# Fitting a nanobody to a DUF5606 protein

This site mixes charged side chains, exposed backbone and hydrophobic patches across strands, loops and helices. A binder has to cover the greasy parts without leaving polar groups buried and unpaired. The target was a DUF5606 domain-containing protein from Chitinophagaceae, and the binder a nanobody, numbered sequentially rather than by an antibody scheme. All structures and outcomes here were computed predictions, untested by experiment.

Target sequence: MEYSKLISVTGIAGLFELVGSKTDGAIVRSLDDKSTKFVSSRVHNFSHLESIEVYTVRENVNLVEVFQAMDKSKAALPSDKDDKAVKAYFQKVYPDMDFDRVYASDMKKMVKWFNILKANQVELKLNEEPPAEA

Starting nanobody: EVQLVESGGGLVQAGGSLRLFCAASGFTISRKQMAWLRQAPGKRREWVALILGDDITFYADSVKDRFTISRDNAKNTVSLQMNSLKPEDTAIYFCARYIFDDRYLWGQGTQVTVSS

Structure prediction before any mutation:
């Protein structure tokens, strides 16, 4: 399953594959239970997971870099319901993260998504792109 | 520095058309998730149109079949073609680059006024 094909939906937990698009929304398949459903674009924002950025003390990084660091770490994953535990976890695993701009809710979401990605054996990489013009 | 600059707003009669442009600098829009939002006087900013990194598009019900979002990677611009304009479309229109959750990098906006 390709990381680049996964989407998140504002207001709905979990990760999805886009099955089909319509003018007023999308048909999505849940990675959690494989169910399909229609999600209205009127009330929800759709995002490719590969588009998401994370604030750091320098320039923003792609979220996939944070997941890659989590995958290489030997630190135990925290409960995704414990604000202090998630912050402490990312302070160890990705210390350059800007903890003033990345909220506890963002970090909890990263932990939830990481569990889903691992359960579905998603390869944590972006698609190859042509080299940027100099 | 990263910037989004909207243009093309103005005064137009109901039933008319207008094309908005959003020029991006400091980053390339290729494969970025981009959006147009609008804010009418006394109302909160509402989502209007969305273009995903693979150019799949979505529209709010209020503008469906009247507005078209598109991108031009060569010019590094996003456009919003607005047809069959209504007084209810009067708002400041913002171009945005998606970051995470409900956070975007915003432009300054361009005013669109539709007279009856």
């Amino acid at each position: 399953m390709e990381y680049s094909k996964l989407i998140s939906v504002t207001g709905i937990a979990g990760l999805f594959e886009l099955v089909g698009s319509k003018t007023d929304g999308a048909i999505v398949r849940s990675l959690d239970d494989k169910s399909t459903k229609f999600v209205s674009s009127r009330v929800h924002n759709f995002s490719h997971l590969e588009s998401i950025e994370v604030y750091t003390v320098r320039e923003n990084v792609n979220l996939v870099e944070v997941f890659q660091a989590m995958d290489k770490s030997k630190a135990a994953l925290p409960s995704d319901k414990d604000d202090k535990a998630v912050k402490a976890y990312f302070q160890k695993v990705y210390p350059d993260m800007d903890f003033d701009r990345v909220y506890a809710s963002d970090m909890k979401k990263m932990v939830k998504w990481f569990n889903i990605l691992k359960a579905n054996q998603v390869e944590l990489k972006l698609n190859e792109e042509p080299p940027a013009e100099a | 520095e990263v910037q989004l600059v909207e243009s093309g707003g103005g005064l137009v009669q109901a039933g008319g058309s207008l094309r908005l442009f959003c020029a991006a600098s400091g980053f390339t829009i290729s494969r970025k998730q981009m959006a147009w939002l609008r804010q009418a006087p006394g109302k909160r900013r509402e989502w209007v149109a969305l273009i995903l990194g693979d150019d799949i598009t979505f529209y709010a019900d209020s503008v469906k079949d009247r507005f078209t979002i598109s991108r031009d990677n060569a010019k590094n611009t996003v456009s919003l073609q607005m047809n069959s304009l209504k007084p209810e479309d009067t708002a400041i229109y913002f171009c945005a680059r998606y970051i995470f959750d409900d956070r975007y990098l915003w432009g300054q906006g361009t005013q669109v006024t539709v007279s009856s």

Each trial modified the best design so far, called the incumbent.

## Trial 1: I99T

With I99T, the binder was predicted to hold the target far less firmly. In CDR3, Ile99 had paired its backbone with target Glu53 and rested against Glu53 and Tyr55. Threonine keeps the branching but is smaller and polar, which probably weakened that packing. No reliable pose emerged, and Ile99 stayed.

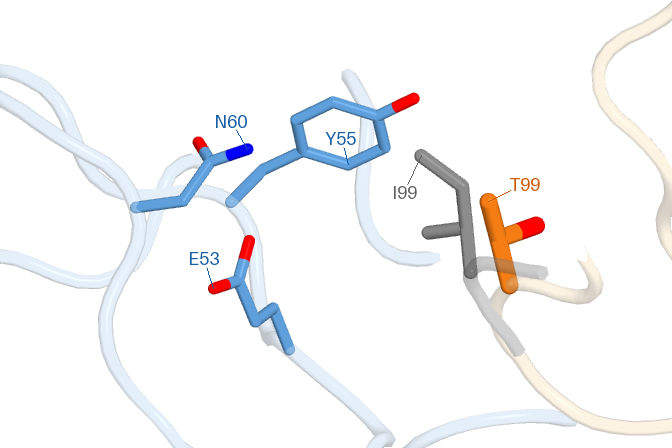
I99T beside target Glu53, Tyr55 and Asn60, with the old side chain gray, the new one orange and target residues blue. Dashes in these pictures mark polar contacts in a single prediction; the text counts only contacts that most of the models share.

## Trial 2: D54E/Y59F/F100Y

Modelling D54E/Y59F/F100Y suggested much poorer binding, and the set was dropped. In CDR2, Asp54 had hydrogen-bonded to target His48, and Tyr59's backbone to Ser41. CDR3's Phe100 had sat among target Ile52, Asp106, Lys109, Met110 and Trp113. Burying a hydroxyl there might be costly, but with no dependable pose, no one change could be blamed.

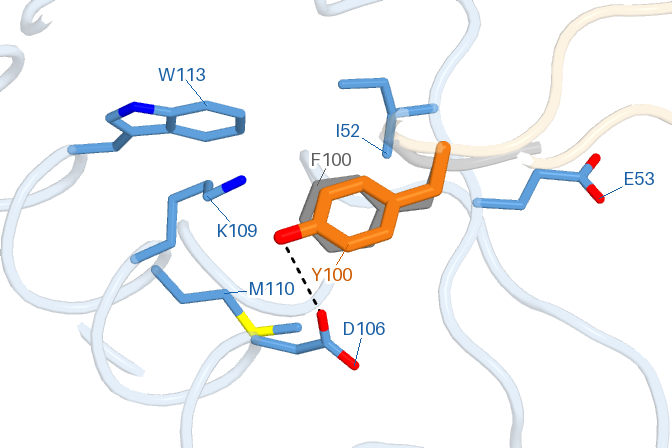
F100Y among target Ile52, Glu53, Asp106, Lys109, Met110 and Trp113.

## Trial 3: I56V/Y98F/I99V

Compared with the incumbent, I56V/Y98F/I99V was predicted to reduce affinity sharply. CDR2's Ile56 had only grazed target Leu18 and Ser21, while CDR3's Tyr98 had hydrogen-bonded to Ser47. The changes removed Tyr98's hydroxyl and shortened both isoleucines, possibly loosening the fit. The complex could not be placed confidently, and none was kept.

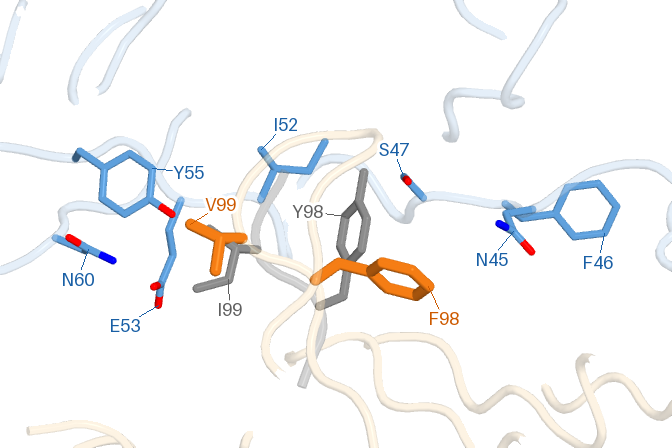
I99V and Y98F near target Ser47, Ile52, Glu53 and Tyr55.

## Trial 4: Q33N/L52R/F58W

Q33N/L52R/F58W greatly decreased the binder's predicted affinity and was discarded. CDR1's Gln33 had hydrogen-bonded to the backbone of target Phe46 and His48, which a shorter amide might not reach. In CDR2, Leu52 had touched His48, and Phe58 had covered target Ser21, Gly25, Ala26, Ser41 and Phe46. Larger replacements may have crowded these surfaces, though the pose was too uncertain to tell.

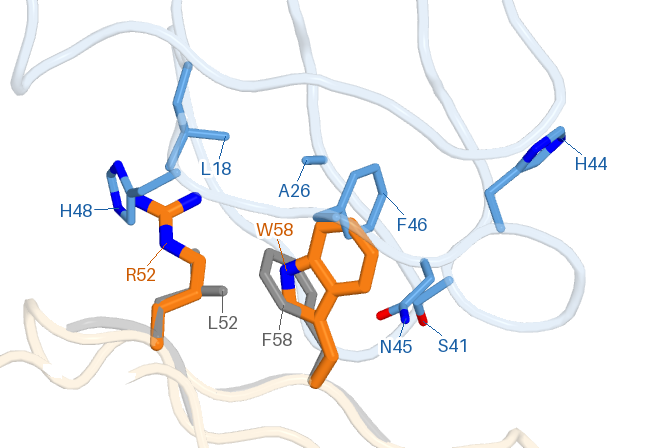
F58W and L52R, laid onto the earlier design's pose, near target Ala26, Ser41, Phe46 and His48.

## Trial 5: S30R

With S30R, the modelled binder held the target about as firmly. Neither serine nor arginine made a lasting contact from this CDR1 position, so the added charge apparently had no partner. Ser30 remained.

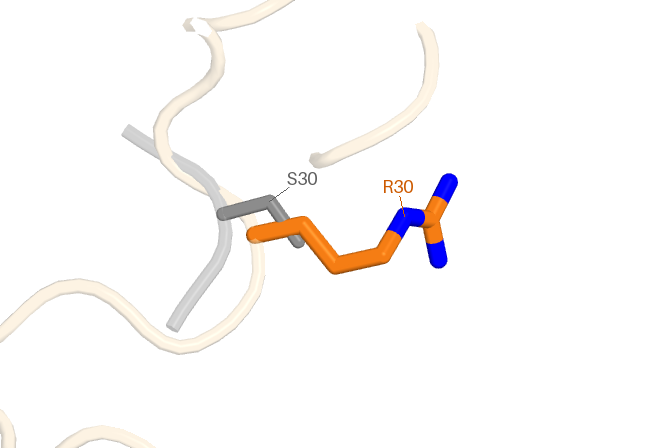
S30R, with no target residue close enough to draw.

## Trial 6: F58P

Predictions for F58P suggested far poorer binding, with no trustworthy pose. Proline removed the flat ring lying over target Gly25, Ala26 and Phe46, and it also restricts the backbone. Either effect could explain the loss, and Phe58 stayed.

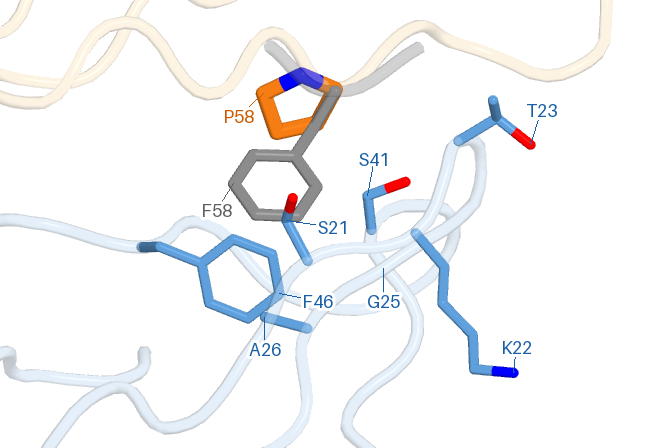
F58P near target Ser21, Gly25, Ala26, Ser41 and Phe46.

## Trial 7: D54N/Y98Q/F100W

D54N/Y98Q/F100W was predicted to enhance affinity greatly and became the incumbent. Asn54 still touched target His48, without the hydrogen bond, and Gln98 preserved the bond to Ser47. Trp100 traded contact with target Trp113 for Leu63 and hydrogen-bonded to Asp106, as an indole can and a phenyl ring cannot.

Elsewhere, binder Arg31 gained contacts with target Glu50, Leu126 and Asn127, and binder Asp101 no longer sat near the like-charged Asp106. The credit could not be divided among the changes.

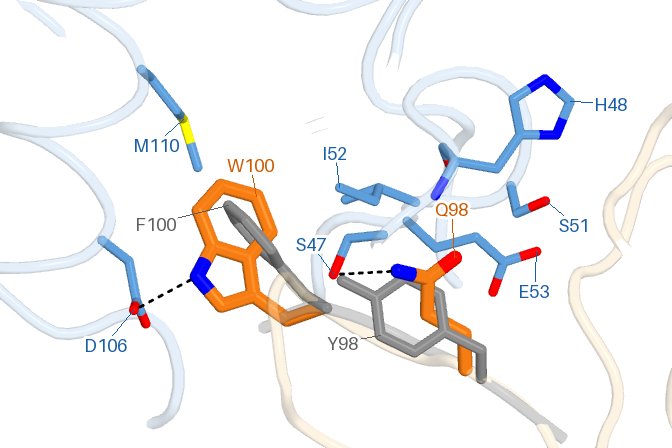
F100W and Y98Q near target Ser47, Ile52, Asp106 and Met110.

## Trial 8: S30G/L50F/Y59F

S30G/L50F/Y59F left predicted affinity essentially unaltered and was not adopted. Gly30 lost the hydrogen bond Ser30 now made to target Glu129. In CDR2, Phe50 met target Phe46 as leucine had, and Phe59 kept a backbone bond to Thr23, which needs no side-chain hydroxyl. Binder Trp100 gained target Trp113 while Arg31 lost contacts, so the effects may have cancelled.

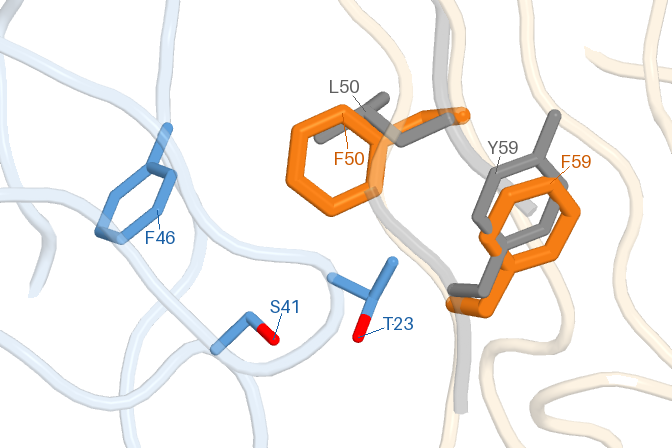
Y59F and L50F near target Thr23, Ser41 and Phe46.

## Trial 9: F58Y/Q98S/W100T

With F58Y/Q98S/W100T, the binder was expected to hold the target much less firmly. Tyr58 kept most of the old packing but lost target Ser21. Ser98 no longer bonded to Ser47, and Thr100 merely brushed the rim of the pocket tryptophan had filled. Shrinking these CDR3 side chains was the likeliest cause, and the incumbent stood.

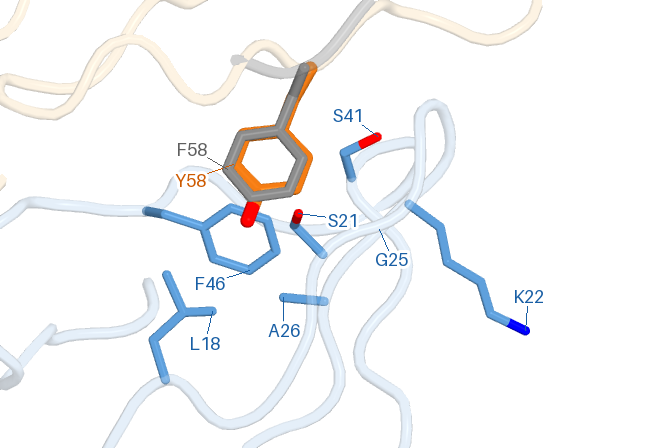
F58Y near target Ser21, Gly25, Ala26 and Phe46.

## Trial 10: S30R

Modelling S30R on this incumbent suggested roughly unchanged binding. Arginine replaced serine's hydrogen bond to target Glu129 with a salt bridge. Such pairs often gain little when water competes for both charges, which may have applied here. Serine was retained.

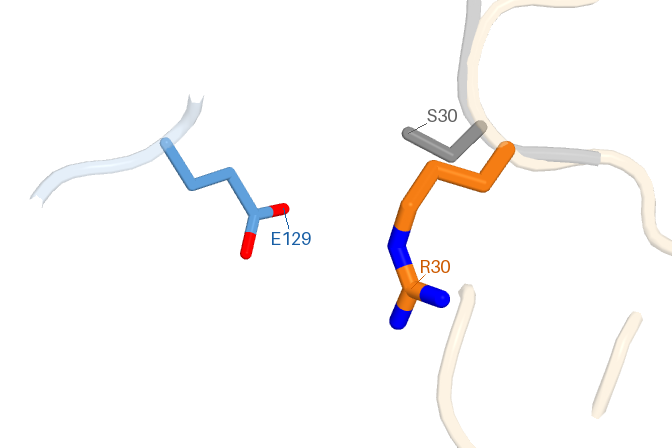
S30R beside target Glu129.

## Trial 11: W100L/R103G/Y104F

W100L/R103G/Y104F, all in CDR3, was predicted to reduce affinity severely and was rejected. Leu100 left the pocket for target Tyr55. Gly103 gave up arginine's salt bridge to target Asp106 and its packing on target Tyr103, while binder position 104 remained peripheral. Losing neighboring hydrophobic and ionic anchors together probably explained the drop.

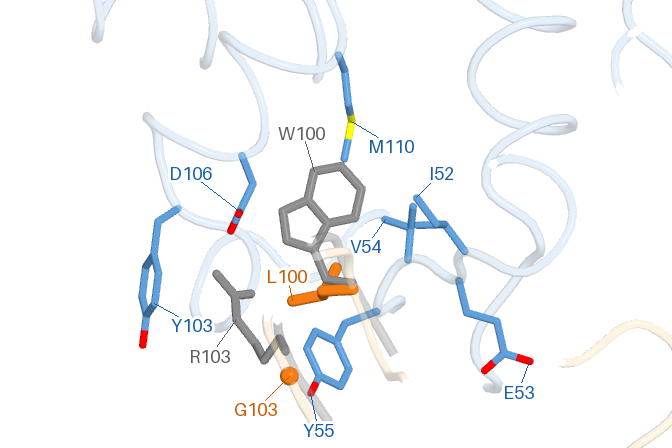
W100L and R103G near target Ile52, Tyr55, Tyr103, Asp106 and Met110.

## Trial 12: Y59V/R97Y/R103K

Y59V/R97Y/R103K decreased the binder's computed affinity and was not kept. Val59 preserved the backbone bond to target Thr23. CDR3's Tyr97 offered target Glu53 a hydrogen bond in place of a salt bridge. Lys103 still paired with target Asp106 and bonded to the backbone of target Arg101, but left its Tyr103. Either arginine may have been missed, one for charge and the other for its flat packing surface.

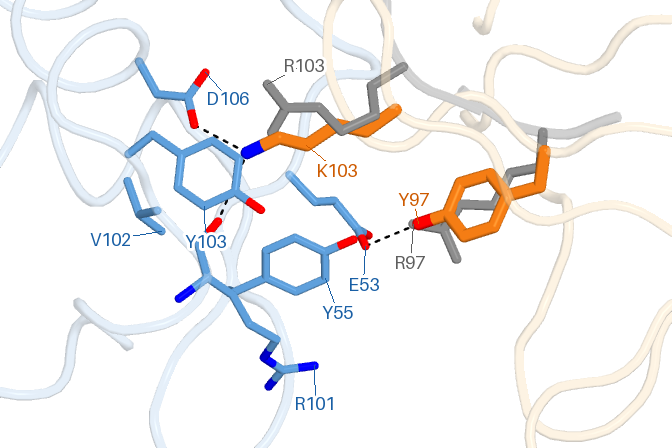
R103K and R97Y near target Glu53, Arg101, Tyr103 and Asp106.

## Trial 13: Q98L

With Q98L, the binder was predicted to hold the target more firmly, making this the incumbent. Leucine lay against target Ser47 without glutamine's hydrogen bond, suggesting that fit mattered more than polarity here. Binder Lys32 and Asp102 picked up target Glu53 and Thr10, respectively. However, binder Tyr59 and Ile99 lost backbone bonds, so the contacts only partly explained the gain.

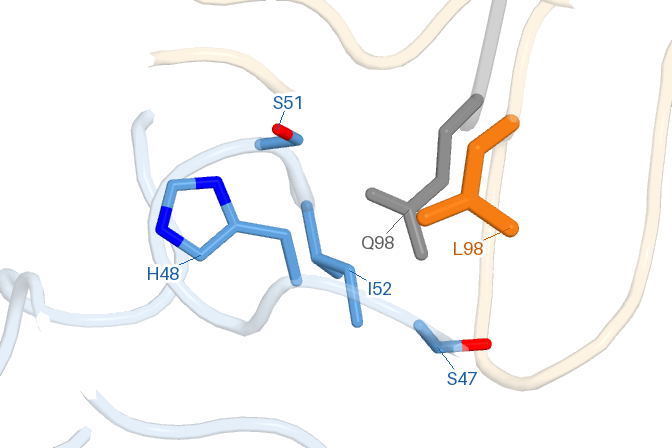
Q98L near target Ser47, His48, Ser51 and Ile52.

## Trial 14: S30R/W100F/D101N

Modelling S30R/W100F/D101N suggested poorer binding, and the incumbent stood. Arg30 leaned on target Glu129, and Phe100 stayed in the pocket without tryptophan's bond to Asp106. Binder Asp101 had formed a salt bridge with target Lys109 and hydrogen bonds with Ser8 and Ser47. Asn101 exchanged these for hydrogen bonds to Asp106 and Lys109. The lost charge was a plausible cause, though it was not isolated.

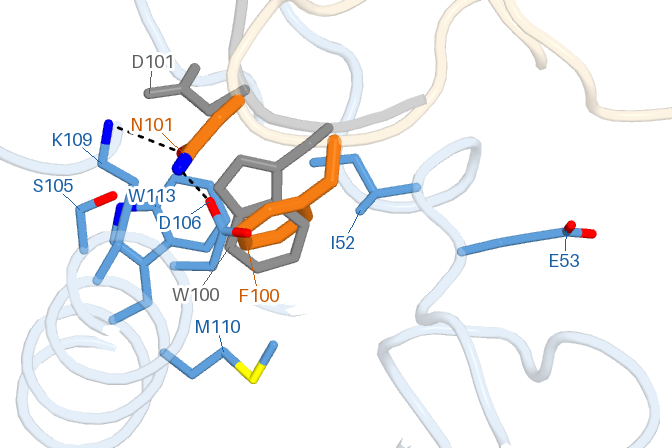
W100F and D101N near target Asp106, Lys109, Met110 and Trp113.

## Trial 15: L52F/D55G/W100F

Compared with the incumbent, L52F/D55G/W100F was predicted to enhance affinity, and it was carried forward. Phe52's broader ring kept target His48 and reached Ile7. CDR2 position 55 made no stable contact before or after. Phe100 exchanged target Leu63 and the Asp106 hydrogen bond for Trp113, while binder Tyr59 and Ile99 recovered backbone bonds. Extra hydrophobic coverage may have helped, but the changes were not separated.

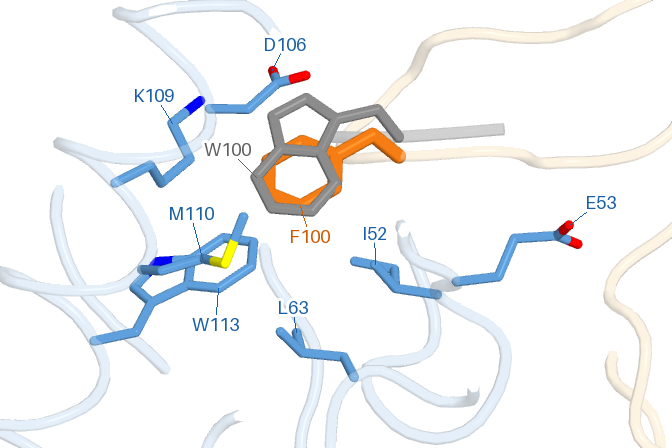
W100F among target Ile52, Leu63, Asp106, Lys109, Met110 and Trp113.

## What this target wants

The best design overall carried L52F/D54N/D55G/Y98L, with position 100 back at phenylalanine. It had a confidently modelled interface and was predicted to bind far better than the start.

Final nanobody: EVQLVESGGGLVQAGGSLRLFCAASGFTISRKQMAWLRQAPGKRREWVALIFGNGITFYADSVKDRFTISRDNAKNTVSLQMNSLKPEDTAIYFCARLIFDDRYLWGQGTQVTVSS

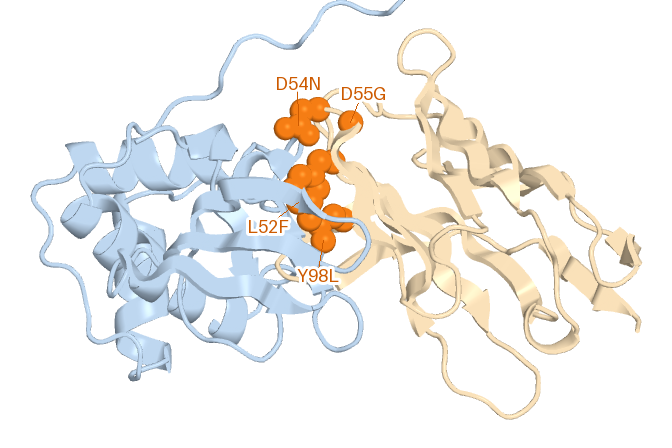
The final complex, with the target pale blue, the binder pale orange and side chains that differ from the start as orange spheres.

The predictions favored a hydrophobic CDR3 center: Leu98 against target Ser47, Ile99 against Tyr55, and phenylalanine or tryptophan at 100 in the pocket by Ile52 and Met110. Around it, they favored complementary charges, with binder Arg31, Arg97, Asp101 and Arg103 facing target Glu50, Glu53, Lys109 and Asp106, respectively. Binder Gln33 supplied hydrogen bonds to the target's backbone, while Phe52 and Phe58 covered its strands.

The clearest changes to avoid were threonine at binder position 99 and proline at 58. Shrinking residue 100 below an aromatic ring or removing those paired charges also looked unfavorable, though only in combinations. Adding a charge at position 30 brought no predicted benefit.